# An antibody Fv against a phage regulatory protein

One helical arginine stood out in this site, met in the starting model by four heavy-chain residues at once. It belonged to the target, a regulatory protein from an unclassified Caudoviricetes phage. All structures and binding effects here were computed, not measured, and could be mistaken.

Target: MPRLAKSKEDKQRQSLVDAIDLYMIGKIRSGADSRTAARSLGIPYSTLNKRRQNPGSFTLREIQFIANVLNVSVPSLLGEKD

Starting Fv: VH: EVQLVESGGGLIQPGGSLRLSCVVSGFTSSILVISWIRQAPGKGLEWVSVIFNLGDTRYADSVKGRFTISRDSSQNTLYLQMNSLRAEDTAVYYCARDVFPFDAWGQGTLVTVSS VL: DIQMTQSPSPLSASVGDRVTITCQASQDIDLSINWYQQKPGKAPKLLIHDTDSLQAGVPSRFSGSGSGTDFTFTISSLQPEDIATYYCQQNDTYPYTFGGGTKVEIK

Folding the sequences together gives this model.
């Protein structure tokens, strides 16, 4: 029996982290320091990194704000089709 | 789990060239940001270079103009081309994932620059 | 470039001792300091990120604190397997820079 695929929850969490990481990397490669990049997502850098390590800890408000900054829907941020 | 494996180290004379490789597995290439970090024998750690997910690069001043970091088209193998090597480039060279912070490291490859 | 000054180096302590290593940044890096453990012949291993956040699987005897420019790494009760060199590192601004390292030995 092949190893079961990641749960839907695991895929959603990974999608969220991937989107955040791509945004952060984009800001940093453009010359922003880490604090400035995180502030543009509305969350302190150290808090963002703690959330990234345990994505279930993001609040709904944080997810909604991040989705707005990234100009995507919340379902899309979580890897779902609108 | 991310795994990184360096290769290509060896003994080279000053002024020579060497290319290091870093093979990365265990994650998607779309989030691949890799740095090279080196450690001279008995010394501390020095960041050398980074390649970002879209291929732009940065270098430490000590290697700028002599070293070039690149990635193959598959994006799972990275290279560090080292030209005009000097004795002070002697070090173990590590590749490491650079996604807040260096959270996965290879085992390193030794480069010795000596006459 | 941001210089990271780490002390002491080296450090000798007995098993069970509280070990404290400090790191000072040449400019404000907020909370963007990380701590690595390196055993002889091995690659560095990330223990603590962003001042005080332990990586998964890292024993709770390791901790970190500080903000701005002054940071502390603590081993609450030194174990024989903690013999290693410890490095601080900032990732606020490229180039990311490391402290000079603290070799911890059992006396």
């Amino acid at each position: 029996m092949p190893r079961l695929a990641k749960s839907k929850e695991d895929k959603q969490r990974q999608s969220l982290v991937d989107a955040i990481d791509l945004y952060m990397i984009g800001k940093i490669r453009s010359g922003a320091d880490s604090r400035t990049a995180a502030r543009s997502l509305g969350i302190p850098y150290s808090t963002l990194n703690k959330r990234r390590q345990n994505p279930g800890s993001f609040t709904l408000r944080e997810i909604q704000f991040i989705a707005n900054v990234l100009n995507v829907s919340v379902p899309s941020l979580l890897g779902e089709k609108d | 789990e991310v795994q990184l494996v360096e290769s290509g180290g060896g003994l080279i004379q000053p002024g020579g060239s060497l290319r290091l490789s870093c093979v990365v597995s265990g994650f998607t290439s779309s989030i691949l940001v890799i740095s090279w970090i080196r450690q001279a024998p008995g010394k501390g750690l020095e960041w050398v270079s980074v390649i970002f997910n879209l291929g732009d690069t940065r270098y430490a001043d000590s290697v700028k103009g002599r070293f070039t970091i690149s990635r193959d088209s598959s994006q799972n193998t990275l290279y560090l081309q080292m030209n005009s090597l000097r004795a002070e480039d002697t070090a173990v060279y590590y590749c490491a994932r650079d996604v807040f912070p260096f959270d996965a490291w290879g085992q390193g490859t030794l480069v010795t620059v000596s006459s | 470039d941001i210089q990271m000054t780490q002390s002491p180096s080296p450090l000798s302590a007995s098993v069970g001792d509280r070990v404290t290593i400090t790191c000072q940044a040449s400019q404000d890096i907020d909370l963007s300091i990380n701590w690595y453990q390196q055993k002889p012949g091995k690659a560095p291993k990330l223990l603590i990120h962003d001042t005080d956040s332990l990586q998964a699987g890292v024993p709770s005897r390791f901790s970190g604190s500080g903000s701005g420019t002054d940071f502390t790494f603590t081993i609450s009760s030194l174990q024989p397997e903690d013999i290693a060199t410890y490095y601080c590192q900032q990732n606020d601004t490229y180039p990311y820079t490391f402290g000079g390292g603290t070799k911890v030995e059992i006396k």

Numbering runs sequentially along each chain. H: and L: mark the binder's heavy and light chains, and unprefixed residues are the target's. That arginine was R29. Broadly, the heavy chain covered the helix from D18 to R29, while the light chain reached S34, R35 and the stretch from Y45 to K50. Each trial was made on the incumbent, the best design so far, and compared with it.

## Trial 1: H:F100L

Binding was evaluated for H:F100L, which was predicted to hurt it badly. The CDR-H3 phenylalanine had packed against D21, M24, I28, Y45 and R52, and with leucine no reliable complex emerged. In this background, the smaller side chain probably could not replace the ring's broad contact.

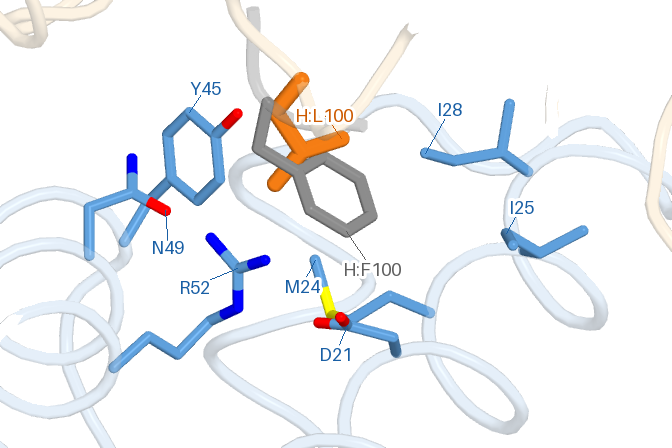
H:F100L near M24, I28, Y45 and R52, with the old side chain gray, the new one orange and target residues blue. In every panel, a dashed line is a polar contact in that particular model; the text goes by what most predictions agree on, which may be fewer bonds.

## Trial 2: H:I31L/H:F100L

With H:I31L/H:F100L, the modelled complex seemed far more loosely bound. H:I31, in CDR-H1, had rested on D18, L22 and I25. The Fv again found no dependable placement, but since H:F100L alone had done that, little could be learned about H:I31L.

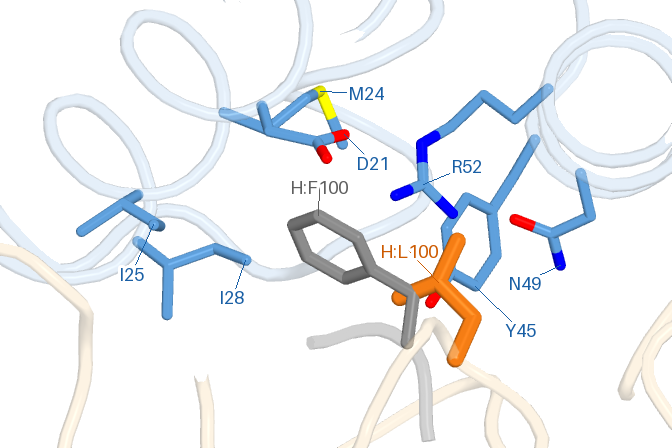
The H:F100L swap of this pair, near M24, I28, Y45 and R52.

## Trial 3: L:Q55E

The next swap was L:Q55E, and the predicted outcome was essentially no change. Neither side chain at this CDR-L2 position kept steady contact with the target, so the added charge had no evident partner. The starting design stayed.

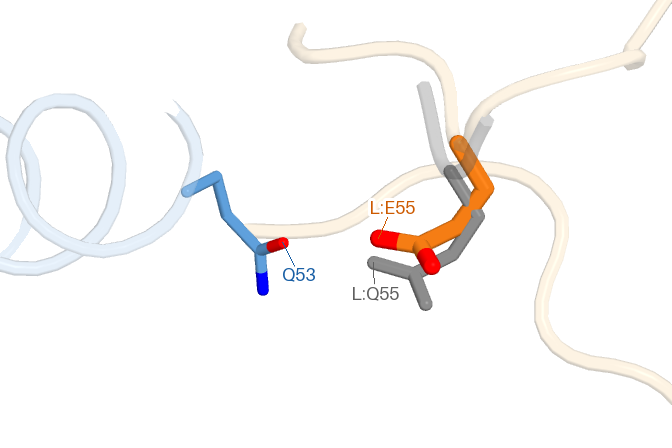
L:Q55E beside target Q53.

## Trial 4: H:V33W

Testing H:V33W gave a steep fall in predicted binding. The CDR-H1 valine had sat against I25, whereas the tryptophan variant could not be placed with confidence. An indole was probably too bulky for that close hydrophobic contact.

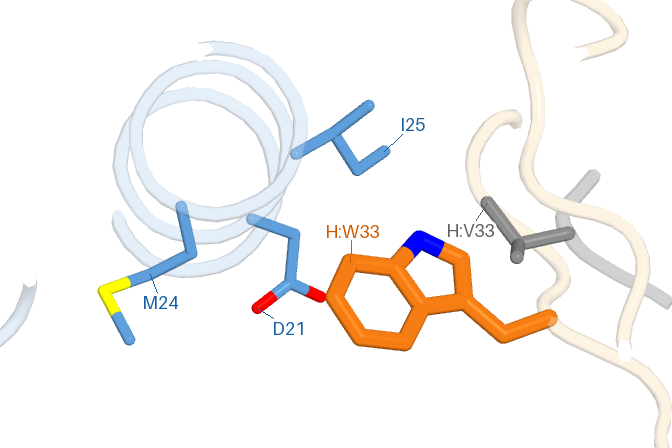
H:V33W with D21, M24 and I25.

## Trial 5: L:D92H

With L:D92H, the complex seemed much weaker in the prediction. This CDR-L3 aspartate had formed a salt bridge with R35 and backbone hydrogen bonds with S34, despite lying near the like-charged D33. Histidine gave no trustworthy pose, suggesting that the salt bridge outweighed that repulsion.

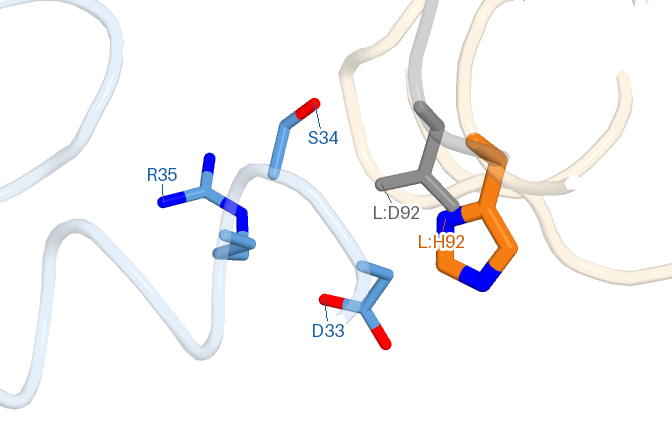
L:D92H with D33, S34 and R35.

## Trial 6: H:S30N

H:S30N came next, and computed binding stayed about level. Neither serine nor asparagine at this CDR-H1 position engaged the target consistently, which probably explained the indifference. The swap was not kept.

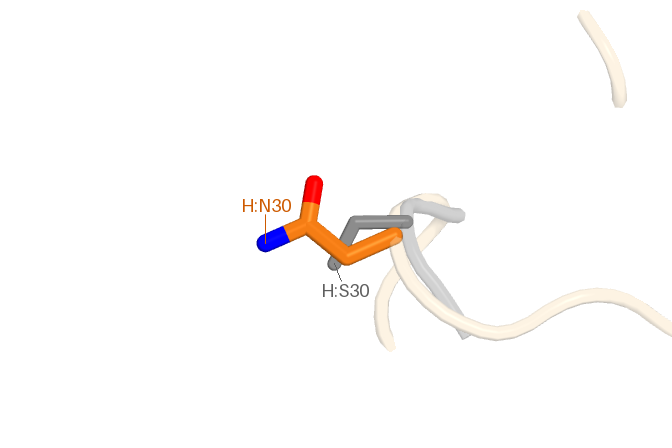
H:S30N, with no target residue close enough to draw.

## Trial 7: L:I29Q

Binding was assessed for L:I29Q, which was predicted to damage it severely. The isoleucine had only grazed R35, yet glutamine left the binding mode unresolved. So faint a contact hardly explained this. Perhaps a hydrophobic side chain supported CDR-L1, where the flanking L:D28 and L:D30 both met R35.

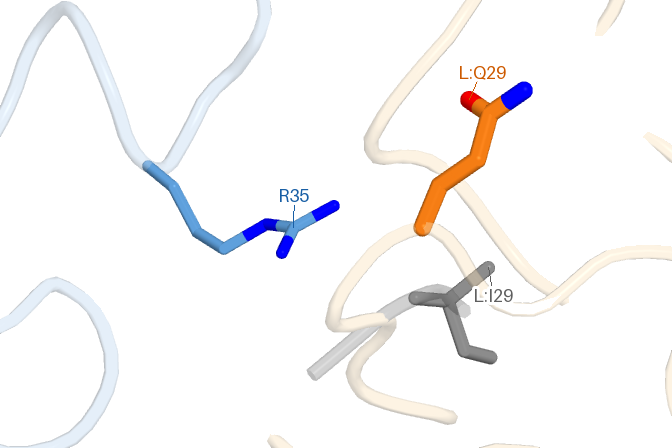
L:I29Q near R35, with the variant laid onto the earlier design's pose.

## Trial 8: H:L54Y

With H:L54Y, the modelled complex seemed more loosely bound. The CDR-H2 leucine had packed on R29, and tyrosine kept that contact while reaching L22. However, H:F52 shifted from R29 to I25, and H:F100 lost D21 and Y45. The larger ring apparently gained its reach by disturbing packing elsewhere.

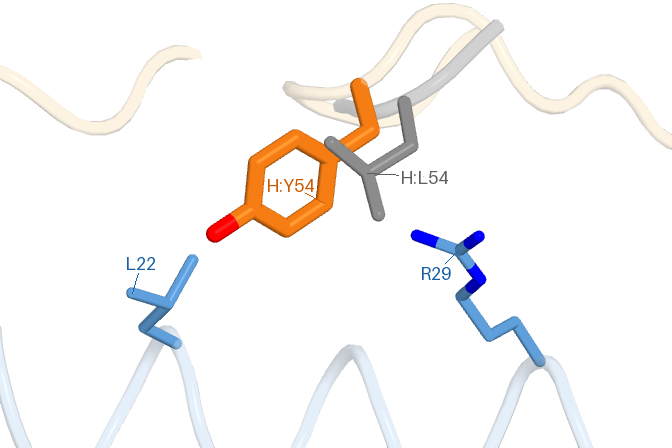
H:L54Y with L22 and R29.

## Trial 9: L:S53D

The binder then received L:S53D, and the predicted outcome was a sharp decline. The CDR-L2 serine had lain against K50, so an acid might have looked complementary, but no credible complex resulted. L:D52 already paired with K50 and L:D50 was nearby, so another carboxylate may have crowded the loop with negative charge.

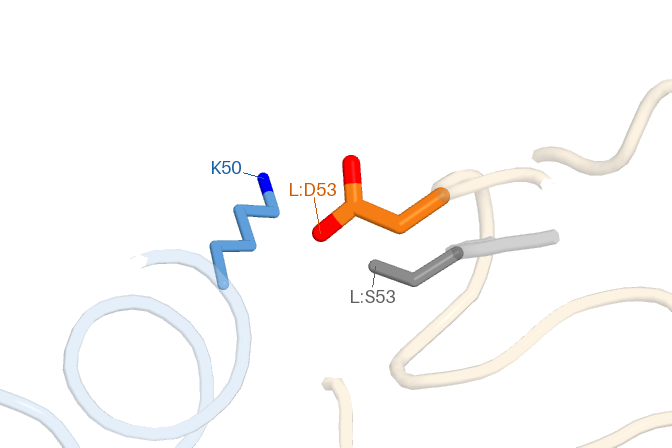
L:S53D beside K50.

## Trial 10: L:I29L

Binding was evaluated for L:I29L, which was predicted to help, and this variant became the incumbent. Leucine brushed R35 just as isoleucine had, so contacts did not account for the gain. Together with the glutamine result, it suggested that hydrophobic fit within the loop mattered here.

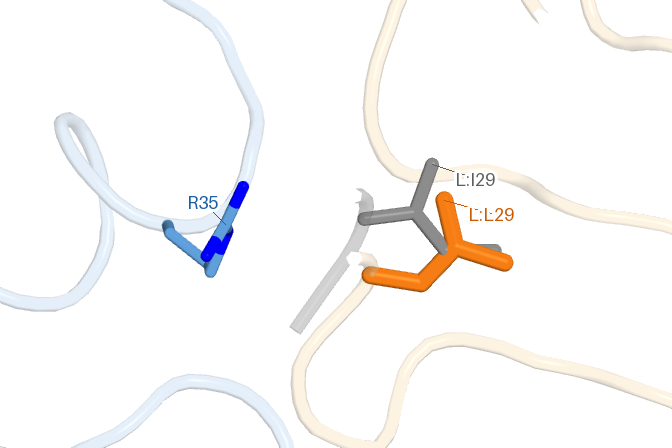
L:I29L near R35.

## Trial 11: H:F52K

With H:F52K, the computed complex seemed far less tightly bound. In the incumbent, this CDR-H2 phenylalanine lay against I28 and R29, and lysine yielded no convincing pose. Losing the ring's packing was a likely cause, perhaps worsened by a positive charge beside R29.

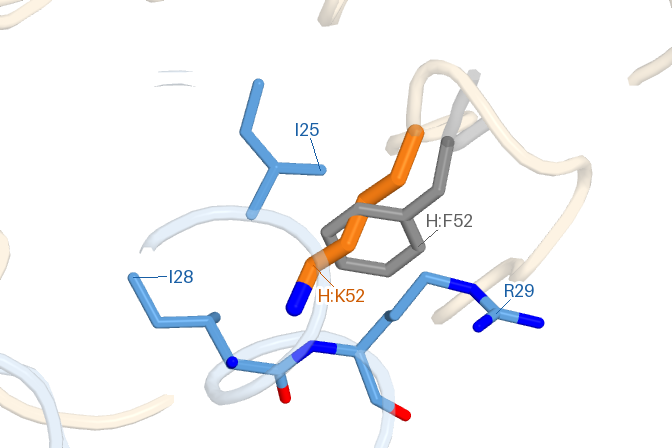
H:F52K near I25, I28 and R29, with the variant laid onto the earlier design's pose.

## Trial 12: L:S53Y

The next change was L:S53Y, and the predicted outcome was an improvement that was carried forward. Tyrosine kept serine's contact with K50 and extended to Q53, while L:D50 gained hydrogen bonds to S46 and K50. Hydrogen bonds from H:R58 to R29 and L:N91 to S34 were lost. The ring plausibly offered the long lysine and glutamine side chains a broad surface without adding charge.

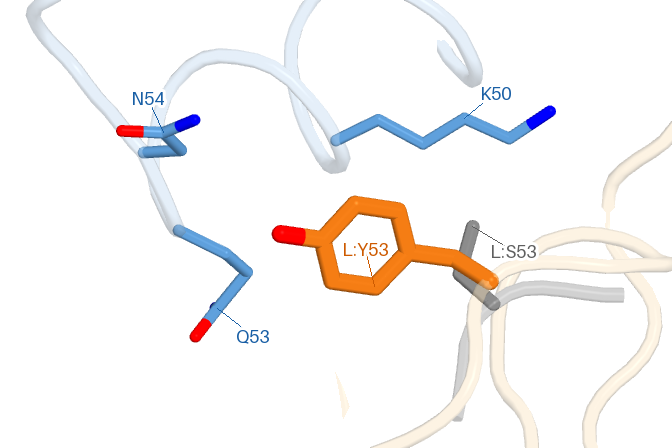
L:S53Y with K50, Q53 and N54.

## Trial 13: H:F100L/H:P101L

Binding was tested for H:F100L/H:P101L, which was predicted to strengthen it, and both swaps entered the incumbent. The phenylalanine had touched M24, I25, I28, Y45, N49 and R52, of which leucine kept only M24 and R52. H:P101 had made no steady contact, and H:L101 merely skimmed Q53.

These sparser contacts did not explain the gain. Removing proline may have let CDR-H3 accommodate H:L100, but the light chain had also changed since H:F100L was tried alone, so neither swap could take the credit.

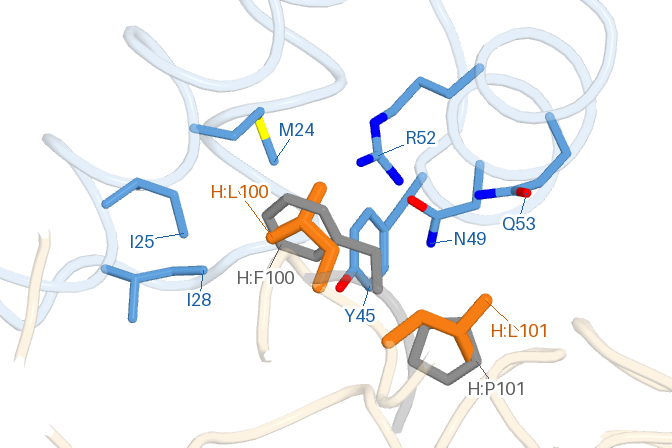
H:F100L/H:P101L with M24, I25, I28, Y45, N49, R52 and Q53.

## Trial 14: L:Y96R

With L:Y96R, the modelled complex seemed more tightly bound, and the swap was retained. The CDR-L3 tyrosine had lightly touched I28 and Y45, while arginine grazed only Y45 and formed no salt bridge with the target. The benefit was probably indirect: H:L100 gained I25, L:Y53 recovered Q53, and L:D50 regained a hydrogen bond to N49.

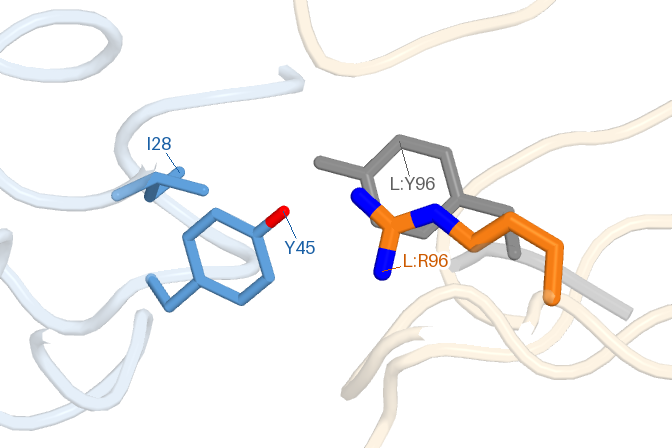
L:Y96R near I28 and Y45.

## Trial 15: H:F52E

H:F52E was then introduced, and the predicted outcome was a large decline. Glutamate touched I25 but gave up the ring's contacts with I28 and R29, and it made no salt bridge to the arginine. With both charges faring badly here, aromatic packing looked more important than charge complementarity.

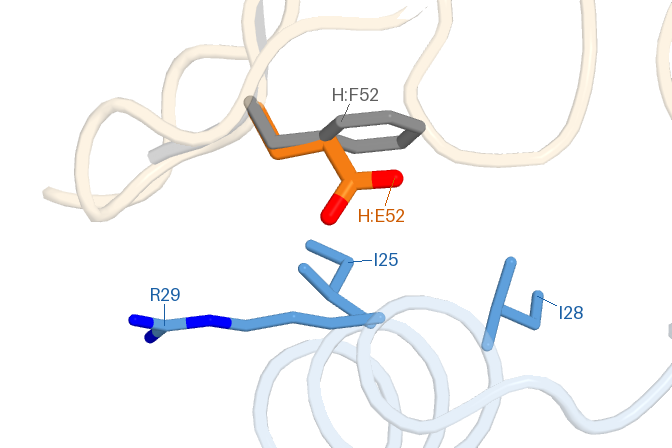
H:F52E with I25, I28 and R29.

## Trial 16: L:D92G

Binding was evaluated for L:D92G, which was predicted to hurt it. Glycine still hydrogen-bonded to S34 through the backbone and removed the charge near D33, but the R35 salt bridge disappeared. H:S29 also lost a hydrogen bond to D18. As with histidine, the missing carboxylate seemed the likeliest cause.

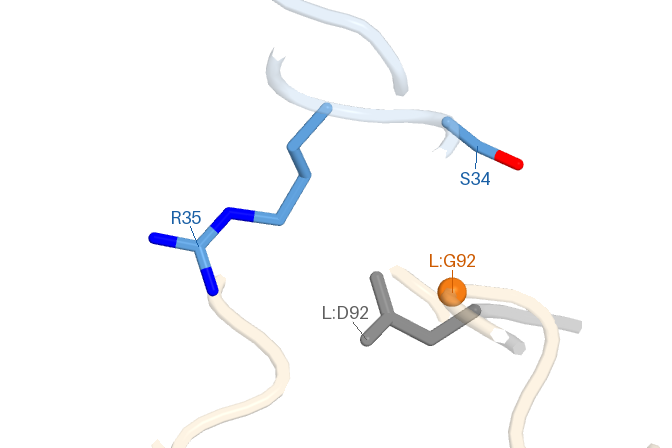
L:D92G with S34 and R35.

## The overall best design

The best design came from trial 14 and carried H:F100L/H:P101L/L:I29L/L:S53Y/L:Y96R. Its interface was confidently modelled, and its predicted binding was far better than that of the starting Fv.

Final Fv: VH: EVQLVESGGGLIQPGGSLRLSCVVSGFTSSILVISWIRQAPGKGLEWVSVIFNLGDTRYADSVKGRFTISRDSSQNTLYLQMNSLRAEDTAVYYCARDVLLFDAWGQGTLVTVSS VL: DIQMTQSPSPLSASVGDRVTITCQASQDLDLSINWYQQKPGKAPKLLIHDTDYLQAGVPSRFSGSGSGTDFTFTISSLQPEDIATYYCQQNDTYPRTFGGGTKVEIK

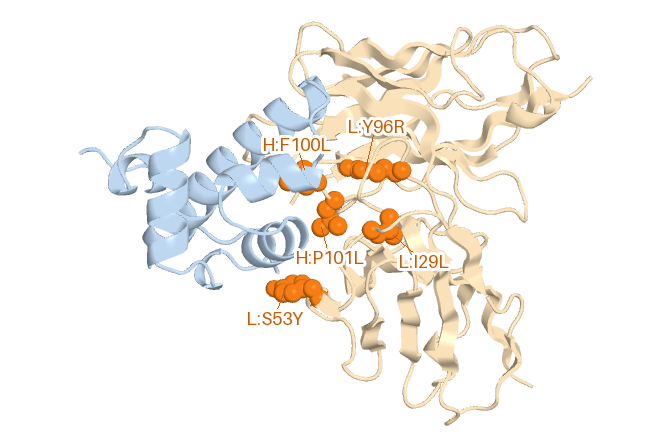
The whole final complex, with the target pale blue, the binder pale orange and side chains that differ from the start as orange spheres.

## What this target wants

Along the helix bearing I25, I28 and R29, the predictions favored well-fitted hydrophobic side chains: a compact valine at H:33, phenylalanine at H:52 and leucine at H:54. H:I31 covered D18, D21 and L22, though it was never changed alone. H:100 packed on M24 and R52, and leucine there was favored only alongside H:L101 and the altered light chain.

The target's basic residues were met by aspartates: H:D56 at R29, L:D28 and L:D92 at R35, and L:D52 at K50. Of these, only L:D92 was varied, and both replacements lowered predicted binding. The models also preferred tyrosine at L:53 against K50 and Q53, with leucine at L:29 and arginine at L:96 probably acting indirectly.

The predictions disfavored large rings at H:33 and H:54, either charge at H:52, and glutamine at L:29. They also argued against adding an acid merely because a target lysine or arginine lay close, as at L:53 and H:52.